Our target was an AlpA family phage regulatory protein from Pseudomonadota: MHKSGPDAFLLTIDDVLRMTGYRSRSSIYRLMKRSQIPLPIMVGGGRVRWRSGDIEHWLKSLPTQSYG

We started from this antibody Fv, its heavy chain (HC) and light chain (LC) each numbered sequentially: VH: EVQLVQSGAEVKKPGESLKISCKGSGYTFTKSSIGWVRQMPGKGLEWMGMILIEEDWRYYSEKFKVQVTISADKSISTAYLQWSSLKASDTAMYYCARGEPTGILYPDYWGQGTLVTVSS VL: DIVMTQTPLSLSVTPGQPASISCRSSQSLEMDDGTSDLHWYLQKPGQSPQLLIYEASNRFSGVPDRFSGSGSGTDFTLKISRVEAEDVGVYYCMQDADLEETFGQGTKVEIK

Predicted starting complex, target first:
Amino acid sequence: MHKSGPDAFLLTIDDVLRMTGYRSRSSIYRLMKRSQIPLPIMVGGGRVRWRSGDIEHWLKSLPTQSYG
Amino acid sequence: EVQLVQSGAEVKKPGESLKISCKGSGYTFTKSSIGWVRQMPGKGLEWMGMILIEEDWRYYSEKFKVQVTISADKSISTAYLQWSSLKASDTAMYYCARGEPTGILYPDYWGQGTLVTVSS
Amino acid sequence: DIVMTQTPLSLSVTPGQPASISCRSSQSLEMDDGTSDLHWYLQKPGQSPQLLIYEASNRFSGVPDRFSGSGSGTDFTLKISRVEAEDVGVYYCMQDADLEETFGQGTKVEIK
């Protein structure tokens, strides 16, 4: 269970793309469906957002592979 | 073998509630998603929404987000589509489909469909 | 929403002749790895949809090789090299490049 403080910001899909280096939104959605990236929260109007702390924590925990 | 078995046809009146089911077998149910698709009589396919089973994370198409509830019971490998108050315009065939669990998560296997008829 | 547009909406084919169905998306369906999140389904009369082609060009398990898919970006084609009686039904393209997944309108394929 991830916890966020009062200073956490909500990220759009475009923010997540910039932070991860992916160019395609569907790459992020595949990661979500495969349980390989933190899931977004629902905000008003049916839009999804990510808590900045969740994405930052996840980025720090990614395994590194020299060849894949 | 992968199978999705849906609950039987329903005849309801406007204003009644309804919960239809989709039971998955032959694969690890929690490692996949279940999507729901509506087909109105004589019409095409409309994606309604989906649930990531393990996470209980749900996403609804804009058209359906306030009309239905998608849920699952992991202990019996079953997903659900539910209305709190049916309308005549809900008359349709409803399909569930599994998201491919090891790759791209496109709908690969489909249930047989549940016909819902709403009339006074 | 990504709008999926199929042409033609109806197709009447003499048995043994080829058929071709076009699907166009309002936005690119291309992934970072160059594949496209575009899939083709067949719904035979009285049946649930069945997957034919995934990621634009890959045949699903058990699908005959007379079915082929091609295209990228926004323009995609499903081809049936020789239509058989069992191929009748409605063909749908579908994208899952967005969380809001969408189908094309369908193309009804008939014999004659």
């Amino acid at each position: 269970m991830h916890k966020s403080g009062p200073d956490a910001f909500l990220l759009t899909i475009d923010d997540v793309l910039r932070m991860t280096g992916y160019r395609s939104r569907s790459s992020i959605y595949r990661l979500m469906k495969r349980s390989q990236i933190p899931l977004p929260i629902m905000v008003g109007g049916g839009r999804v957002r990510w808590r900045s702390g969740d994405i930052e924590h996840w980025l720090k925990s990614l395994p590194t592979q020299s060849y894949g | 073998e992968v199978q999705l078995v849906q609950s039987g046809a329903e005849v309801k009146k406007p204003g009644e509630s309804l919960k239809i089911s989709c039971k998955g077998s032959g694969y690890t149910f929690t490692k996949s998603s279940i999507g729901w698709v509506r087909q109105m009589p004589g019409k095409g396919l409309e994606w309604m929404g989906m649930i990531l089973i393990e996470e209980d994370w749900r996403y609804y198409s804009e058209k359906f987000k306030v009309q239905v509830t998608i849920s699952a019971d992991k202990s019996i490998s079953t997903a659900y589509l539910q209305w709190s108050s049916l309308k005549a315009s809900d008359t349709a065939m409803y399909y569930c489909a599994r998201g491919e669990p090891t790759g791209i998560l496109y709908p690969d296997y489909w249930g047989q469909g549940t016909l819902v008829t709403v009339s006074s | 929403d990504i709008v999926m547009t199929q042409t033609p909406l109806s197709l009447s084919v003499t048995p043994g002749q080829p058929a071709s169905i076009s699907c166009r998306s309002s936005q690119s369906l291309e992934m970072d790895d160059g594949t496209s999140d575009l899939h083709w389904y067949l719904q035979k009369p009285g049946q649930s949809p069945q997957l034919l082609i995934y990621e634009a060009s890959n045949r699903f398990s058990g699908v005959p090789d007379r079915f082929s898919g091609s295209g990228s970006g926004t323009d995609f084609t499903l081809k049936i090299s020789r239509v058989e009686a069992e191929d009748v039904g409605v063909y749908y393209c579908m994208q899952d490049a967005d969380l809001e997944e969408t189908f094309g309108q369908g193309t009804k394929v008939e014999i004659k």

Every structure and binding outcome here came from computational prediction rather than measurement.

## Design 1: LC Asp32His/Leu99Lys

We began with two edits together, LC Asp32His/Leu99Lys. In CDR-L1, Asp32 lay against target Tyr22, Arg23 and Ser24, hydrogen bonding to the backbone of the last two and to target Ser27. In CDR-L3, Leu99 nestled among target Tyr29, Met32 and Val48.

For this variant, we expected far weaker binding than for the starting antibody, which remained our working design. It could not be placed reliably on the target. Losing a hydrogen bond network or putting charge in a greasy patch might each have hurt, but this design could not separate them.

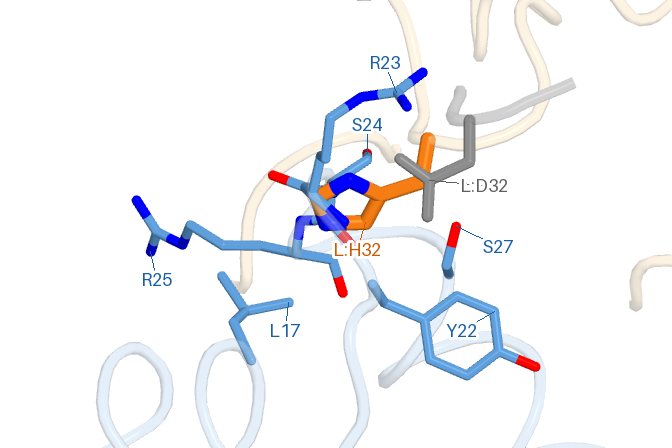
LC Asp32His is laid onto the earlier pose, with the old side chain gray, the new one orange, and target residues including Tyr22, Arg23, Ser24 and Ser27 blue. Throughout, dashed lines are the polar contacts of just the one model drawn; the description keeps to bonds found in a majority of the models.

## Design 2: HC Tyr59Phe

HC Tyr59Phe removed the hydroxyl from a CDR-H2 ring resting on target Met42 and Val48. The edit was predicted to leave the binder about as potent as before, and was not kept. Phenylalanine touched the same residues, suggesting that the ring did most of the work.

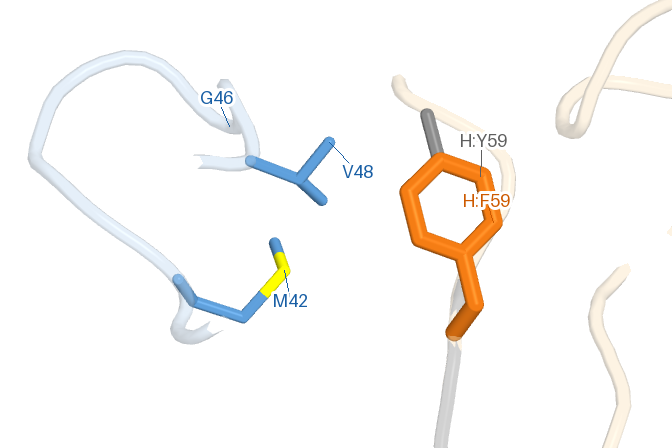
HC Tyr59Phe is shown with target Met42, Gly46 and Val48.

## Design 3: LC Asp32Gly

LC Asp32Gly stripped away the side chain that met target Tyr22, Arg23, Ser24 and Ser27. The mutant was expected to bind less avidly than the working design, so aspartate stayed. No trustworthy pose emerged, but the likely cost was the carboxylate, a good acceptor for hydrogen bonds from backbone amides and serine.

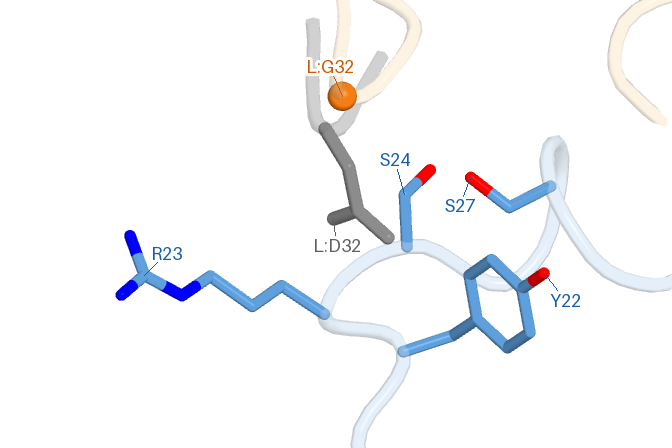
LC Asp32Gly appears beside target Tyr22, Arg23, Ser24 and Ser27.

## Design 4: LC Leu99Thr

Next, LC Leu99Thr changed only the leucine touching target Tyr29, Met32 and Val48. Following this edit, the antibody was predicted to bind far more weakly, and leucine was retained. The pose was uncertain. Threonine is shorter and more polar, and the earlier lysine was charged, so this patch probably needed a sizeable nonpolar partner.

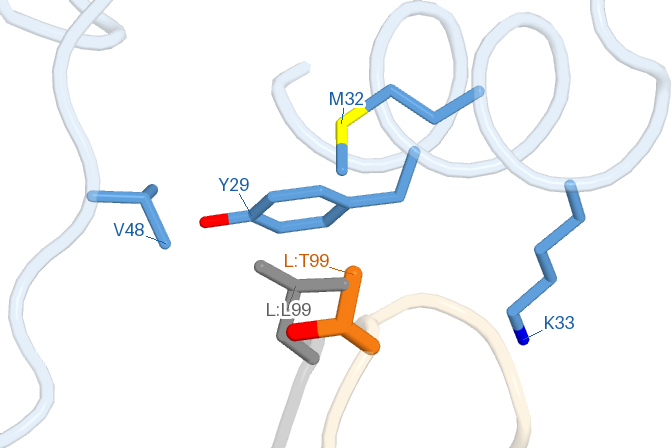
LC Leu99Thr is drawn among target Tyr29, Met32, Lys33 and Val48.

## Design 5: HC Trp57Lys/LC Met31Ser

HC Trp57Lys/LC Met31Ser altered both chains. Trp57, in CDR-H2, covered target Met32, Leu39 and Pro40 and hydrogen bonded to that proline's backbone. Met31, in CDR-L1, lay along target Ser26, Ser27 and Arg30.

Following these edits, the modelled complex was far less stable, and neither was kept. There was no dependable pose to inspect. Both edits plausibly cost nonpolar contact, but we could not apportion the loss.

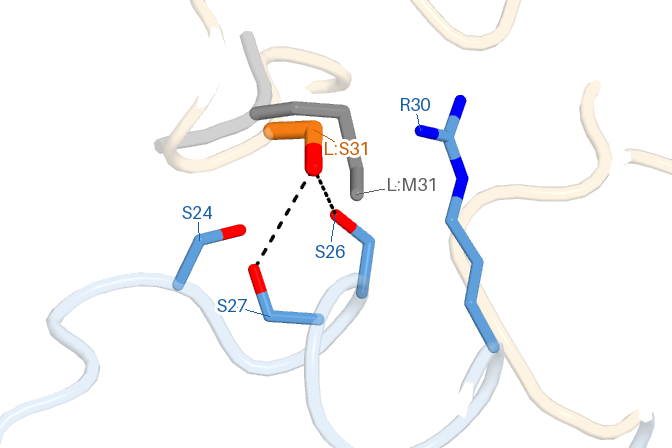
LC Met31Ser is shown with target Ser24, Ser26, Ser27 and Arg30.

## Design 6: HC Tyr59Glu

HC Tyr59Glu put an acid in place of the ring on target Met42 and Val48. Here we expected much weaker binding than the working design's, so tyrosine stayed. The new contacts could not be established. Since phenylalanine had been tolerated, the likely trouble was trading a ring for a charge beside hydrophobic residues.

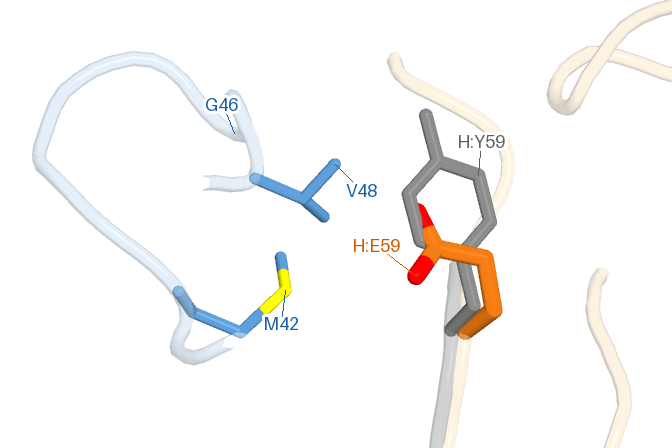
HC Tyr59Glu is overlaid on the earlier pose, near target Met42, Gly46 and Val48.

## Design 7: LC Glu55Asn

In CDR-L2, LC Glu55Asn replaced a glutamate that formed a salt bridge with target Arg30. The edit made predicted binding neither appreciably stronger nor weaker, and was not adopted. Asparagine made no lasting contact with the target. The bridge apparently added little, perhaps because pairing charges also costs them contact with water.

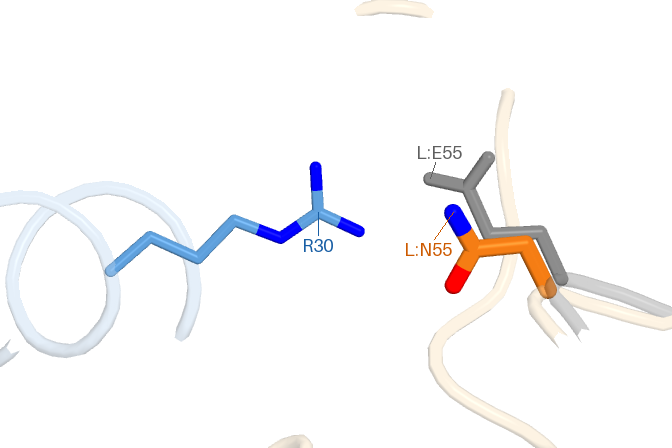
LC Glu55Asn appears with target Arg30.

## Design 8: LC Asp37Leu

LC Asp37Leu, in CDR-L1, replaced the other acid paired with target Arg30. This mutant was expected to bind more avidly, and it became the working design. Leucine only grazed target Ser26 and Arg30, while LC Met31 lost contact with target Ser27. Those contacts did not explain the gain, though leucine may have been easier than aspartate to shield from water.

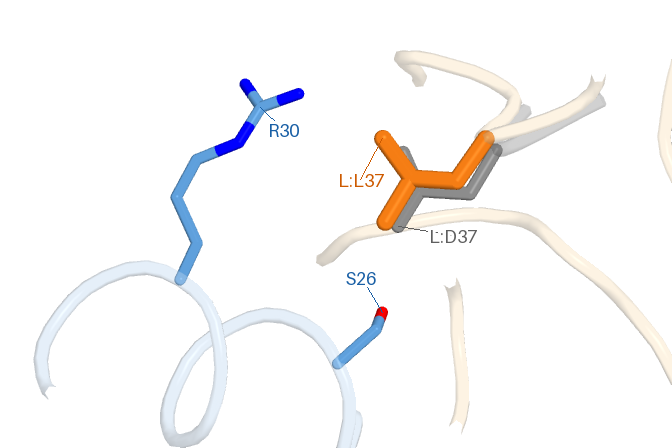
LC Asp37Leu is drawn beside target Ser26 and Arg30.

## Design 9: LC Asp98Asn

LC Asp98Asn neutralized a CDR-L3 aspartate that had paired with target Arg25 at the start but now just brushed target Tyr29. Following the edit, computed binding was weaker, so aspartate remained. Asparagine made the same faint contact, leaving no visible cause. Longer-range attraction to this basic target surface may have mattered.

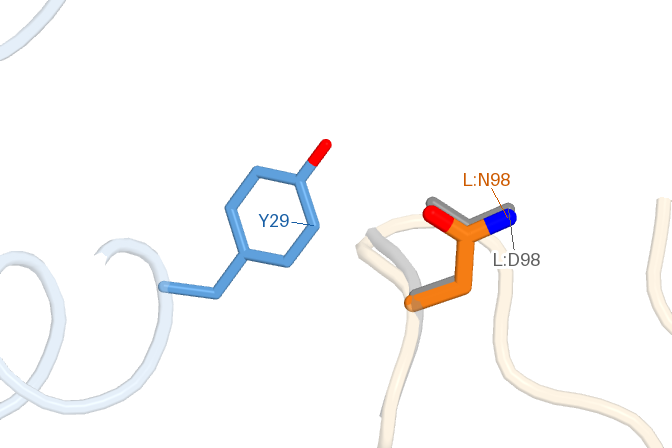
LC Asp98Asn is shown near target Tyr29.

## Design 10: HC Glu55Lys/Leu105Val

Then came HC Glu55Lys/Leu105Val. Glu55, in CDR-H2, hydrogen bonded to target Ser35 and touched target Leu39. Leu105, in CDR-H3, leaned on target Arg30.

With both edits, the predicted complex was more stable, and the pair was carried forward. HC Lys55 kept the Leu39 contact without the hydrogen bond, HC Val105 met target Lys33, and the backbone of LC Ala97 gained a hydrogen bond to target Ser26. The smaller valine may have let the loops settle differently, but this design alone could credit neither edit.

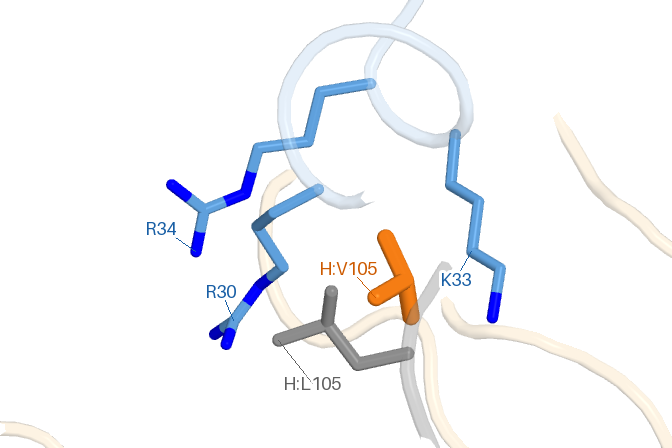
HC Leu105Val appears with target Arg30, Lys33 and Arg34.

## Design 11: LC Asp98Thr

LC Asp98Thr changed the aspartate now lightly touching target Tyr29 and Lys33. We expected this variant to bind more weakly than the working design, and it was dropped. Threonine kept both light contacts, but HC Leu52 parted from target Lys33 and the LC Ala97 hydrogen bond disappeared. Two neutral replacements had now fared worse, suggesting that the charge was useful.

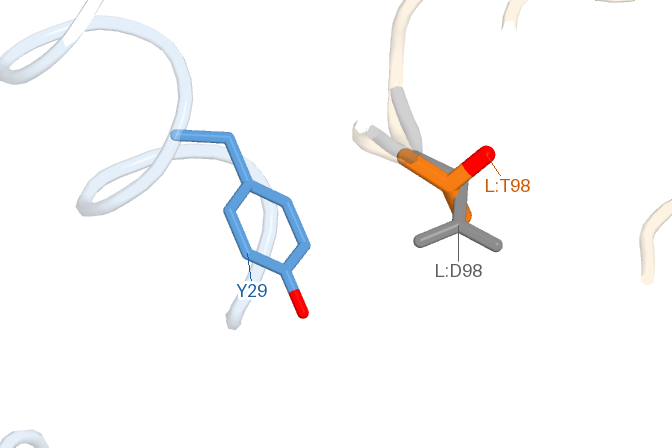
LC Asp98Thr is drawn next to target Tyr29.

## Design 12: HC Pro101Thr

HC Pro101Thr replaced a CDR-H3 proline that had no persistent contact with the target. The edit rendered the binder more potent in the prediction, and it joined the working design.

Threonine lay against target Arg34 and hydrogen bonded to it through its own backbone. HC Tyr106 gained a hydrogen bond to target Arg30, although the contacts of HC Leu52 with target Lys33 and LC Ala97 with target Ser26 were lost. Proline constrains the backbone, so removing it may have freed the loop to meet the target's helix.

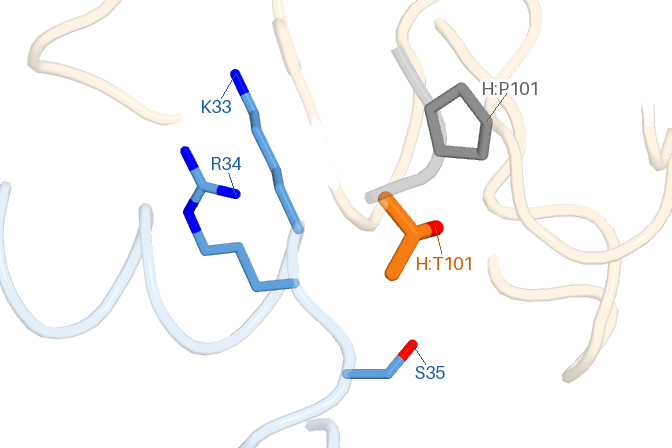
HC Pro101Thr is shown with target Lys33, Arg34 and Ser35.

## Design 13: HC Lys55Glu

HC Lys55Glu restored the original residue where lysine rested on target Leu39. The mutant was expected to bind much as the working design did, so lysine stayed. Glutamate touched Leu39 and regained its hydrogen bond to target Ser35, and the LC Ala97 bond returned. With either charge acceptable here, HC Leu105Val looked the likelier source of the gain in design 10.

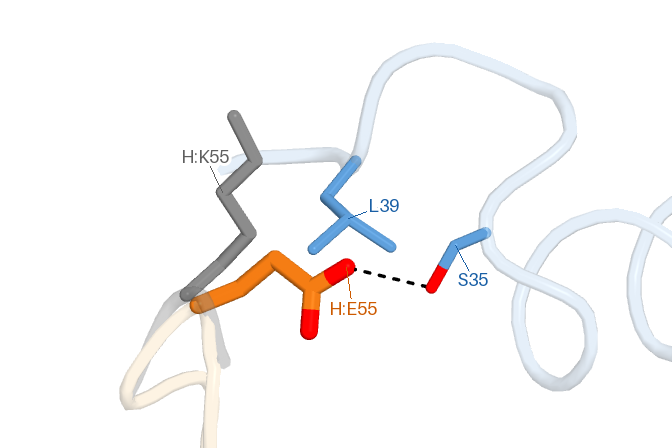
HC Lys55Glu appears beside target Ser35 and Leu39.

## Design 14: LC Glu30Tyr

LC Glu30Tyr changed a CDR-L1 residue whose backbone hydrogen bonded to target Ser24. Following the edit, the antibody was predicted to bind about as strongly as before, and the working design stood. Tyrosine preserved that bond, and LC Ala97 again reached target Ser26. A contact made through the backbone presumably depended little on the side chain.

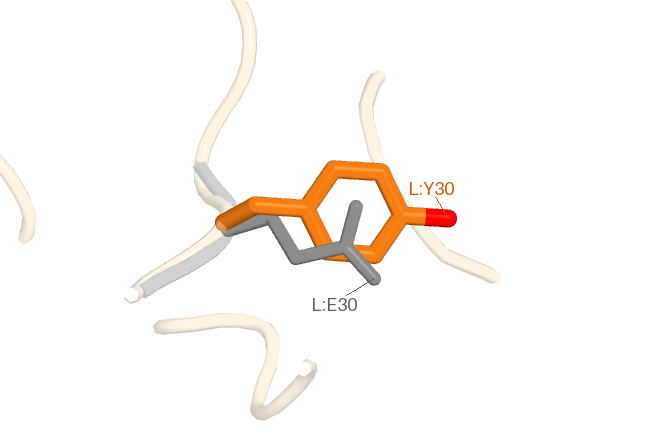
LC Glu30Tyr is shown with no target residue close enough to draw.

## Design 15: LC Glu30Leu

LC Glu30Leu replaced the same glutamate, with its backbone bond to target Ser24. The modelled complex was about equally stable, and glutamate was retained. Leucine's backbone bonded to target Ser24 and Ser26, and HC Leu52 touched target Lys33 again. Acidic, aromatic and aliphatic residues had all fared alike, probably because this side chain stayed clear of the target.

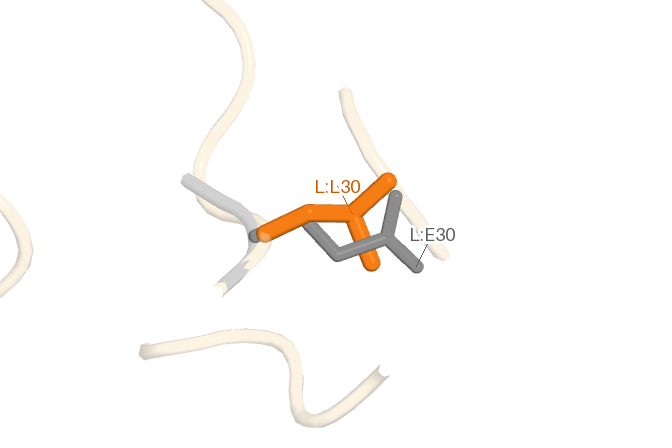
LC Glu30Leu appears without target residues, none being near enough to include.

## Design 16: HC Thr101Trp/LC Asp96His

HC Thr101Trp/LC Asp96His changed both CDR3 loops. HC Thr101 held target Arg34 through packing and a backbone hydrogen bond, while LC Asp96 formed a salt bridge with target Lys33. For this variant, we expected far weaker binding than the working design's, and neither edit was kept.

Tryptophan retained the Arg34 contacts, touched target Ser35 and hydrogen bonded to the backbone of target Lys33. Histidine offered that lysine a hydrogen bond in place of the salt bridge, and HC Tyr106 lost its bond to target Arg30. The missing charge, the added bulk or both could have been responsible.

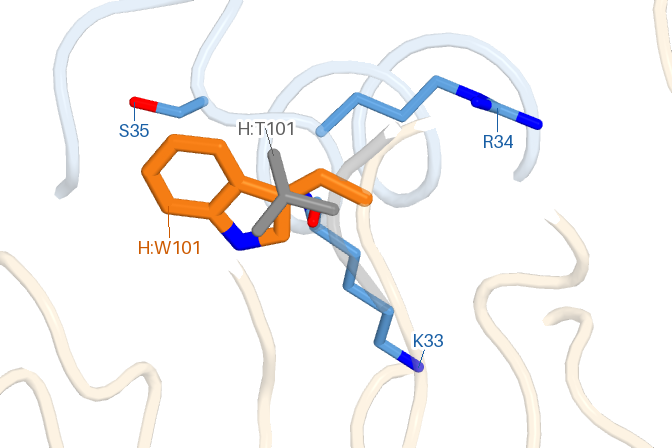
HC Thr101Trp is drawn with target Lys33, Arg34 and Ser35.

## What the predictions favored

The best overall was design 12, predicted to bind far better than the start, with a confidently modelled interface. It carried HC Glu55Lys/Pro101Thr/Leu105Val and LC Asp37Leu: VH: EVQLVQSGAEVKKPGESLKISCKGSGYTFTKSSIGWVRQMPGKGLEWMGMILIEKDWRYYSEKFKVQVTISADKSISTAYLQWSSLKASDTAMYYCARGETTGIVYPDYWGQGTLVTVSS VL: DIVMTQTPLSLSVTPGQPASISCRSSQSLEMDDGTSLLHWYLQKPGQSPQLLIYEASNRFSGVPDRFSGSGSGTDFTLKISRVEAEDVGVYYCMQDADLEETFGQGTKVEIK

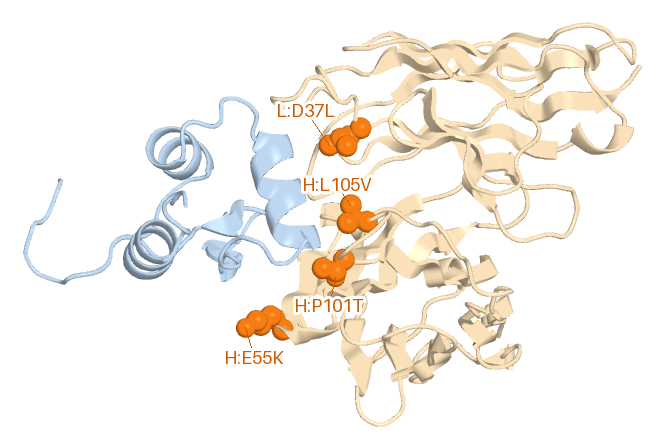
The whole final complex shows the target in pale blue, the binder in pale orange, and side chains differing from the start as orange spheres.

So what did this target want? First, the predictions favored nonpolar cover for its hydrophobic surface: leucine at LC 99 against target Tyr29, Met32 and Val48, and an aromatic ring at HC 59 against target Met42 and Val48. HC Trp57 and LC Met31 also seemed worth preserving, though they were only changed together.

Second, they favored acids in particular places: aspartate at LC 32 for hydrogen bonds, at LC 98 perhaps for its charge, and possibly at LC 96 opposite target Lys33. Salt bridges to target Arg30 mattered less, since LC 55 could spare its acid and LC 37 did better with leucine.

Third, along the target's helix from Arg30 to Arg34, they favored compact CDR-H3 residues: threonine over proline at HC 101, and probably valine at HC 105. HC 55 and LC 30 left room for variation. The changes to avoid were putting charged or small polar residues against the hydrophobic surface, removing the aspartate at LC 32 or LC 98, and combining bulk at HC 101 with loss of the acid at LC 96.